# Mutating a minibinder against a Hoeflea DUF2293 protein

The target is a DUF2293 domain-containing protein from Hoeflea, and the sequence used may cover just one domain. Its binding site is mostly helical, with adjoining loops, and mixes charged, polar and nonpolar side chains.

Target sequence: MTERLFKAKAVEKHMLKHFPNCPPVHRDEIVRRVVKRTWRDATIGRAVGITVTNYIRHRLTDYEMLMKRHGLTREEARAAEAGTVKVILQSWQKPLDQAELRITILPIKIGNDVDGNDDA

Starting binder, 67 residues: SRRERIMRSFYASMKSNQELHMQALAKQHGLDLDDPEDAAKVVELYQEFYEERQAKLLAILDKREKQ

Co-folded model of the target and the binder:
Amino acid sequence: MTERLFKAKAVEKHMLKHFPNCPPVHRDEIVRRVVKRTWRDATIGRAVGITVTNYIRHRLTDYEMLMKRHGLTREEARAAEAGTVKVILQSWQKPLDQAELRITILPIKIGNDVDGNDDA
Amino acid sequence: SRRERIMRSFYASMKSNQELHMQALAKQHGLDLDDPEDAAKVVELYQEFYEERQAKLLAILDKREKQ
């Protein structure tokens, strides 16, 4: 069994190639998380893929809040947020778009529980 | 109730992350939010995304209440 430490430049290159639409602030943090630990029997692609997925789930979804505040199990929280993780992950894997995406105010009909949103 | 608190938290999260999720859906589907036709498609994708997440969470909560 082989423990590996990946170099920051190699991880950054991998991120830019496979996750070109990942925002730099997240890319830099993911690179830092990959390089600060050793990896057992993992390719750079596996190490980055695990780290990217975990980063999205823990930082960019409600996964932690569902477990810590509401007592869902790890499996329940993962299931609840799997769709959000997939959407964000796949958006990062798309080629970099030169045009800045801009959301205008859109009329959105979302269930009966959004009618309290008066300031949007 | 616990169920009501969880769903309120979910709706608040969806509201505060609406822009993030719409931008991610647009990029995932190659849609340009500055194009009104594409923006309308993103709204539809967001509604489906919202409904799927809501249904999944409610199913999880329903299972816990019966256990």

All structures and binding effects here are inferred by computation, not observed.

The binder meets the target mainly through two helices. Helix 1 runs past target H70, D62 and V87, while helix 2 lies against target E76, A80, E81 and T84. Each design mutates the best binder so far, called the reference, and is compared with it.

## S9→I and L25→Y

In binder helix 1, S9 rests against target H70 and L25 against target V87. Do S9→I and L25→Y render the binder less effective? Yes, far less effective by prediction.

No reliable binding pose emerges. Both side chains grow, so crowding is plausible, but this design cannot separate their effects.

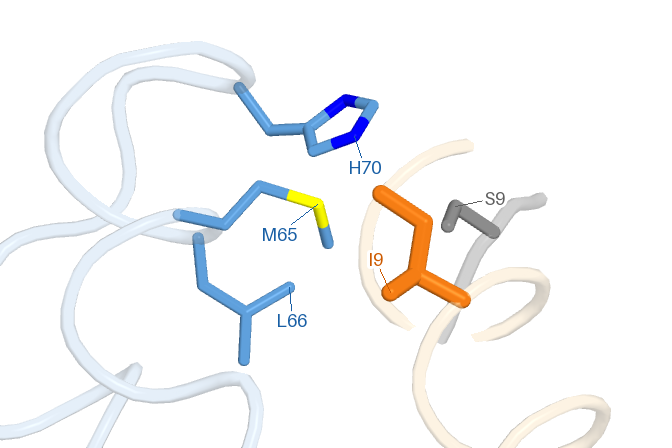
S9→I near target M65, L66 and H70, with the old side chain gray, the new one orange and target residues blue. Only one of the repeated predictions is pictured each time, with dashes for its possible hydrogen bonds; only those that persist from model to model count as bonds in the text.

## A24→V

Binder A24, in helix 1, only grazes target V87 and S91. Is A24→V worth pursuing for binding? No, it is predicted to bind far worse.

The binder cannot be placed with confidence. Branched valine is bulkier than alanine and less suited to helices, and either property might explain this.

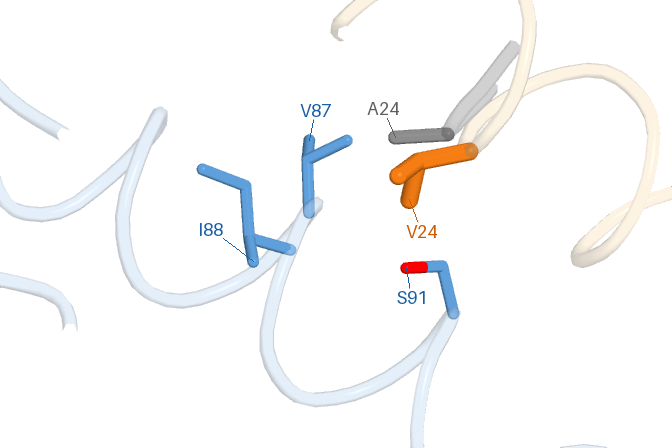
A24→V, laid onto the earlier pose, beside target V87, I88 and S91.

## S9→D

Binder S9 lies against target H70. Were the binder to carry S9→D, how would it fare? Better than the reference, the prediction says, and this design becomes the new reference.

D9 forms a salt bridge with target R69, hydrogen-bonds to H70 and packs against M65 and H70. The pose shifts, and binder Q23 and K27 lose touch with target I103 and N21, respectively. Pairing a carboxylate with this basic patch probably outweighs those losses.

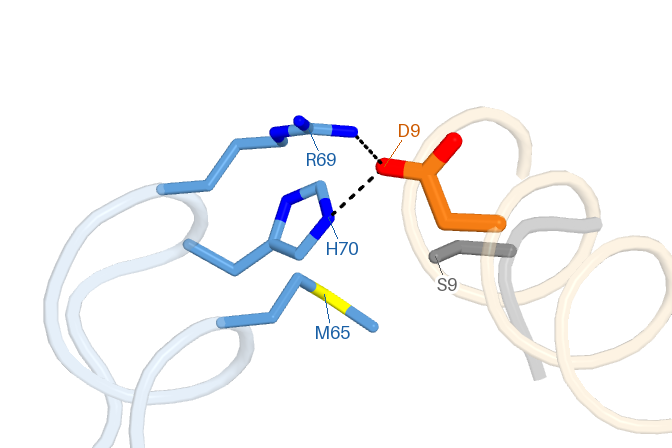
S9→D with target M65, R69 and H70.

## K27→Y

Binder K27, in helix 1, leans on target S91. Is complex formation favoured or disfavoured by K27→Y? Strongly disfavoured in the model.

Y27 reaches target N21, S91, Q98 and I103, and the pose shifts. The rigid ring may be accommodated only at a cost to the overall fit, so touching more of the target need not help.

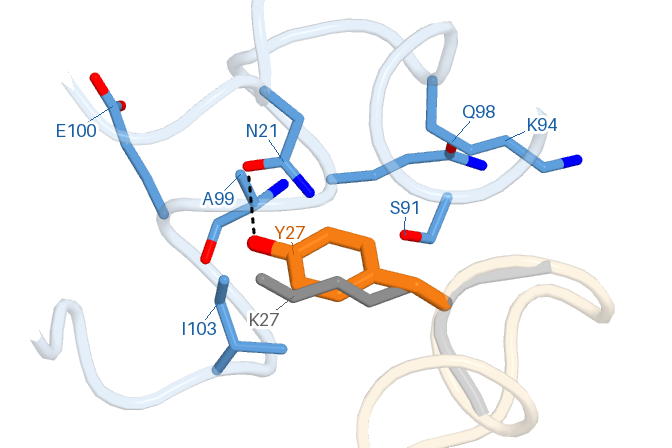
K27→Y, with the old binder laid onto the new pose, near target N21, S91, Q98 and I103.

## Q18→K

Binder Q18, in helix 1, has no lasting contact with the target. Does Q18→K make the binder less effective? No, it is predicted to be far more effective, and the reference now includes K18.

The lysine makes no lasting contact either, so the interface does not explain the gain. An effect on the binder's own helix or overall charge is possible.

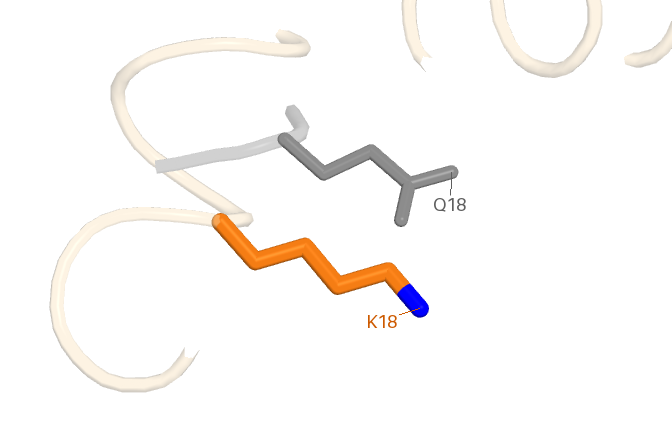
Q18→K, with no target residue close enough to be drawn.

## R64→N

Binder R64, in helix 2, packs against target L72 and E76 and forms a salt bridge with E76. Is R64→N worth pursuing? Not for binding, which is predicted to stay about the same, so R64 remains.

N64 retains only a hydrogen bond to E76, which suggests that the salt bridge is dispensable.

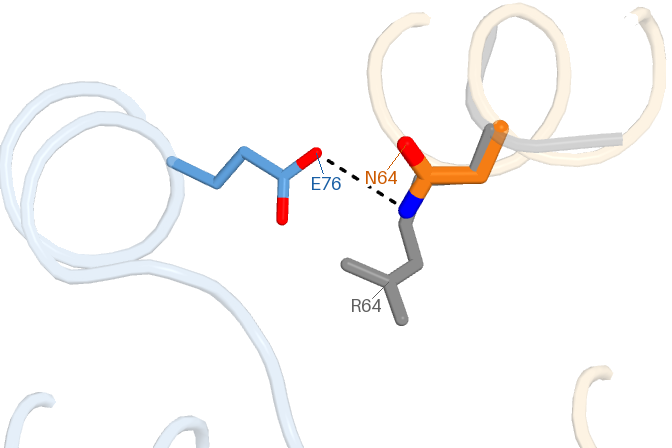
R64→N, with the old binder laid onto the new pose, beside target E76.

## R64→M

The reference's R64 offers a charge to target E76 and a long chain to L72. How would a binder carrying R64→M fare? Likely on par with the reference, by prediction.

Methionine still packs against both residues. Its flexible chain seems to cover similar ground without the charge.

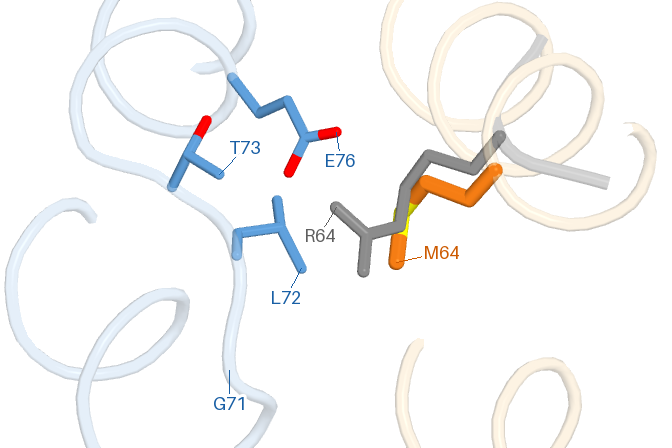
R64→M near target L72 and E76.

## R64→V

R64→V shortens the binder side chain that reaches target L72 and E76. Is complex formation favoured or disfavoured? Neither; the computed outcome hardly changes.

V64 merely brushes E76. Even the packing at this position appears to contribute little.

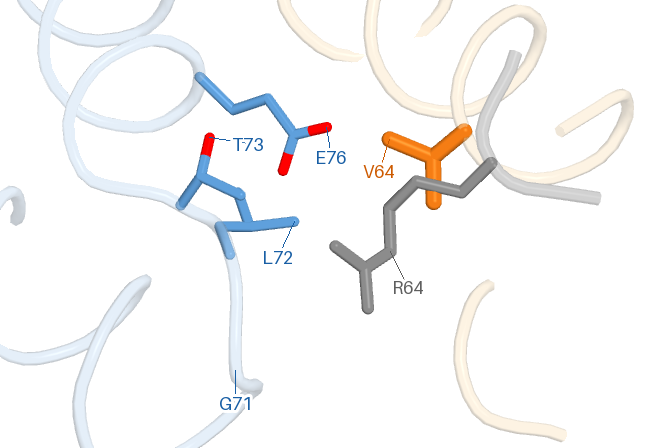
R64→V near target L72 and E76.

## R64→L

R64→L puts a helix-friendly hydrophobic residue in place of the binder arginine that touches target L72 and E76. Does this render the binder less effective? No; it is modelled as about equally effective, and the reference keeps R64.

Leucine packs against both residues. This position near the binder's end is probably too peripheral to discriminate among these side chains.

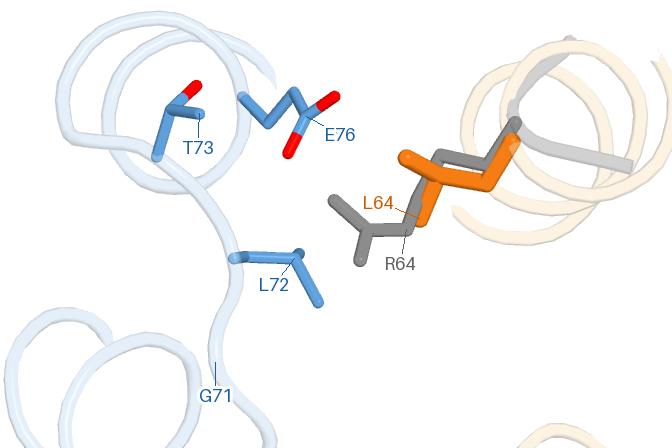
R64→L near target L72 and E76.

## L57→G

Binder L57, in helix 2, lightly touches target L66, L72 and A80. Is L57→G worth pursuing? No, its predicted binding is far worse.

The model finds no dependable pose. Glycine removes the hydrophobic side chain and loosens helices, so L57 may support the binder's shape more than its light contacts suggest.

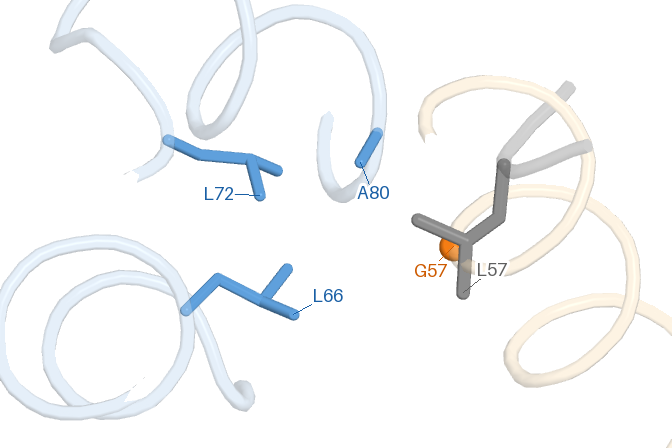
L57→G facing target L66, L72 and A80.

## I6→T

Binder I6, in helix 1, packs against target H70. How would the binder fare with I6→T? Worse than the reference, according to the prediction.

T6 still touches H70 and adds a hydrogen bond to it. The pose shifts: binder D9, K27 and L57 gain packing against target H70, N21 and L66, respectively, while binder I60 leaves target A79. The new contacts apparently cannot replace isoleucine's larger nonpolar surface.

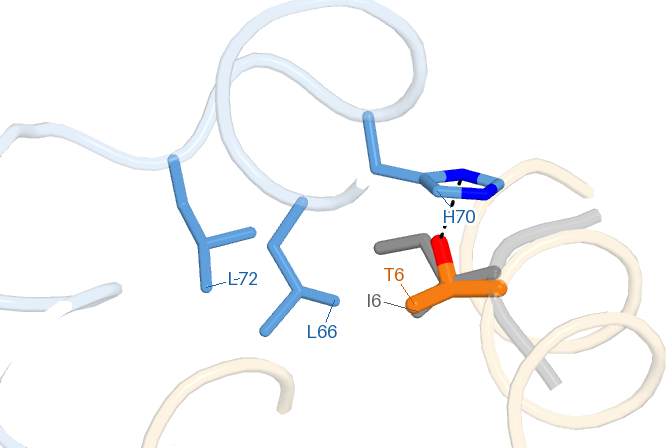
I6→T near target L66, H70 and L72.

## L25→F

Binder L25 sits against target V87. Is complex formation favoured or disfavoured by L25→F? It is predicted to be strongly disfavoured.

F25 still meets V87, but binder K27 loses its packing against target S91, and binder Q28 its packing against V87. The ring may hold this stretch of helix away from the target, which would also fit the earlier result with tyrosine.

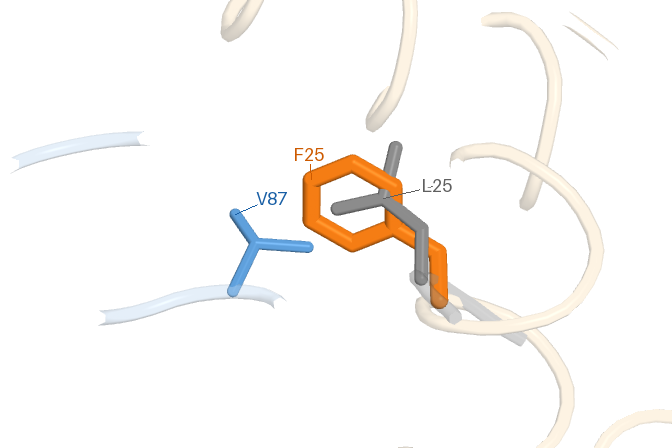
L25→F, with the old binder laid onto the new pose, beside target V87.

## I6→H and R64→M

Binder I6 contacts target H70, while binder R64 contacts target L72 and E76. Do I6→H and R64→M render the binder less effective? Yes, far less so in the model.

No convincing pose is found. Because R64→M alone made little difference, I6→H is the likely cause. As with threonine, a more polar residue seems a poor substitute for I6.

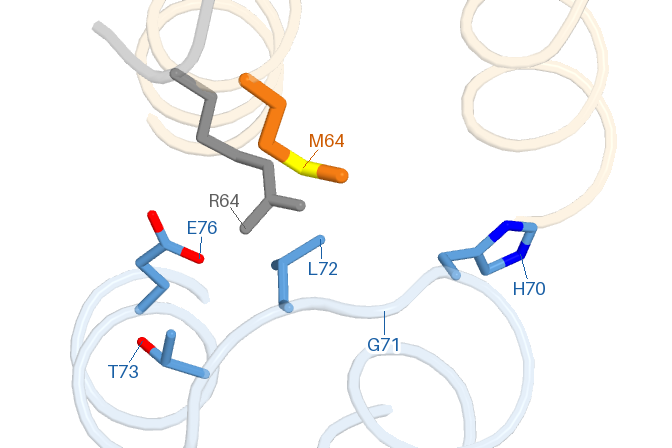
R64→M near target H70, L72 and E76.

## D34→S and R53→K

Binder D34 lies in a loop without steady target contact. Binder R53, in helix 2, forms salt bridges with target D62 and E81 and hydrogen-bonds to T84. Is the variant with D34→S and R53→K worth pursuing? Yes, it is predicted to bind better, and it becomes the reference.

K53 keeps the E81 and T84 interactions but loses D62, and S34 has no steady partner. These contacts do not account for the gain, and neither mutation can be credited alone.

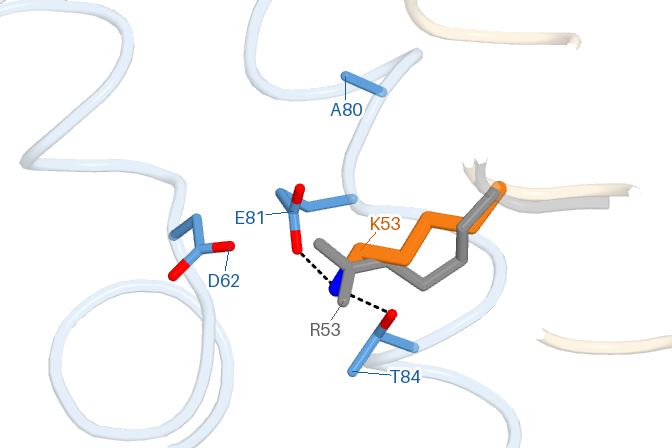
R53→K with target D62, E81 and T84.

## L25→T

Binder L25 still packs against target V87. Were the binder to carry L25→T, how would it fare? About level with the reference in predicted binding, so L25 stays.

Threonine makes only glancing contact with V87. Together with the phenylalanine result, this suggests that avoiding bulk here matters more than packing tightly.

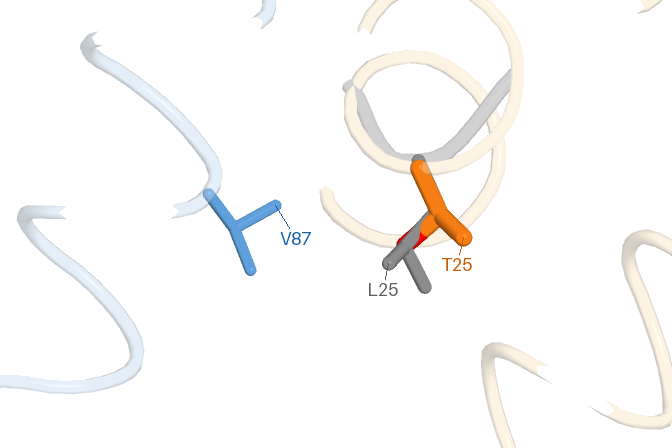
L25→T beside target V87.

## R2→Y and D32→E

Binder R2, in helix 1, hydrogen-bonds to the backbone of target H70, and loop residue D32 has no steady target contact. Do R2→Y and D32→E favour or disfavour complex formation? Neither; the prediction is about the same, and the reference stands.

Y2 keeps the hydrogen bond and adds packing against H70, and binder K53 gains a salt bridge with target D62. E32, however, comes near the like charge of target D97. These effects may cancel, or each may be small.

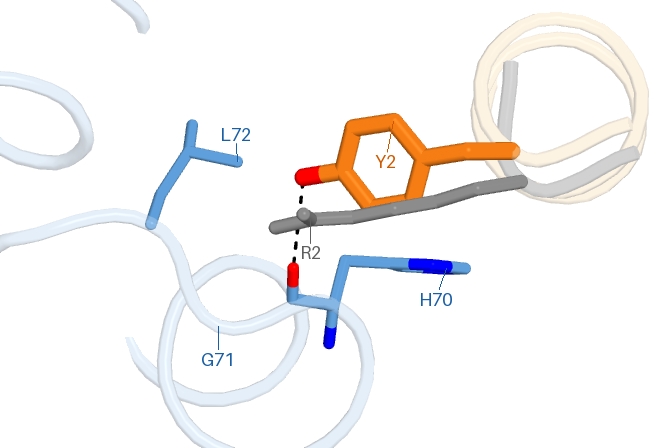
R2→Y near target H70, G71 and L72.

## L25→K and K53→Y

Binder L25 touches target V87, while binder K53 pairs with target E81 and hydrogen-bonds to T84. Do L25→K and K53→Y make the binder less effective? Yes, predicted binding is far worse.

No trustworthy pose results. One mutation puts a charge beside a nonpolar valine, and the other removes a charge from an acidic patch. Either or both could be responsible.

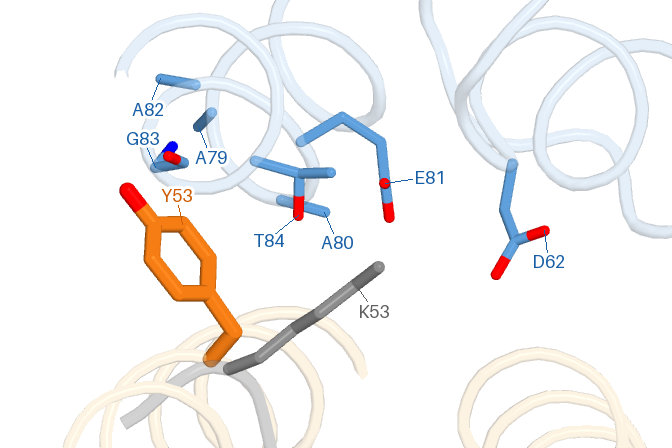
K53→Y, laid onto the earlier pose, near target D62, E81 and T84.

## R2→K and R64→K

Binder R2 bonds to the backbone of target H70, and binder R64 engages target L72 and E76. Is the variant with R2→K and R64→K worth pursuing? Not for binding; the prediction barely moves, and both arginines stay.

K2 only skims H70, while K64 keeps its packing and salt bridge with E76. Both ends of the binder seem tolerant of these substitutions.

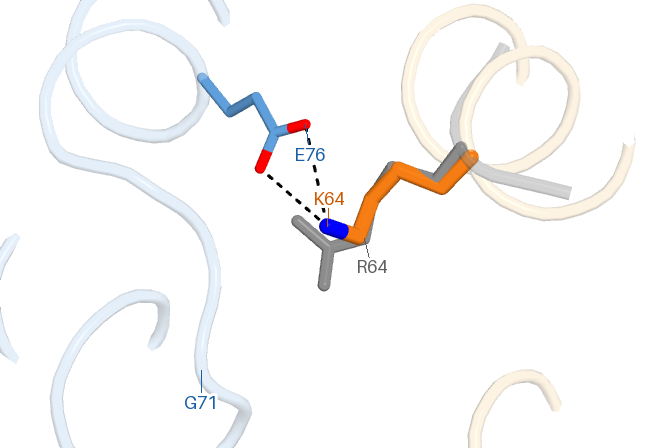
R64→K, with the old binder laid onto the new pose, near target G71 and E76.

## The resulting binder

The best design carries S9→D, Q18→K, D34→S and R53→K. It is predicted to bind far better than the starting binder, with a confidently modelled interface.

Final sequence: SRRERIMRDFYASMKSNKELHMQALAKQHGLDLSDPEDAAKVVELYQEFYEEKQAKLLAILDKREKQ

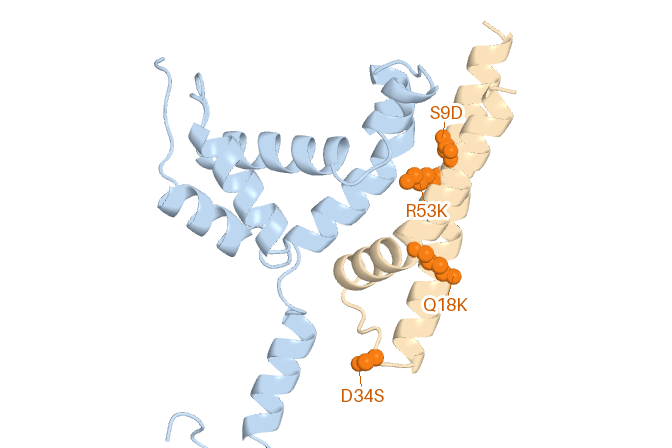
The final complex, with the target pale blue, the binder pale orange and side chains that differ from the start as orange spheres.

## What this target wants

Near target R69 and H70, the predictions favour aspartate at binder position 9 and nonpolar isoleucine at 6. Near target V87 and S91, they favour alanine at 24, leucine or threonine at 25, and lysine at 27. Valine at 24 and aromatic rings at 25 or 27 are best avoided.

In helix 2, the favoured designs keep a positive charge at 53, facing target E81, and leucine rather than glycine at 57. Binder S13, Q28, F49, K56 and I60 also contact the target but were never varied. Position 64 accepts varied chemistry, and position 2 also appears permissive.

Away from the interface, the predictions strongly favour lysine at 18, while serine at 34 is supported only in combination with K53. Throughout, they favour a compatible fit over simply adding contacts.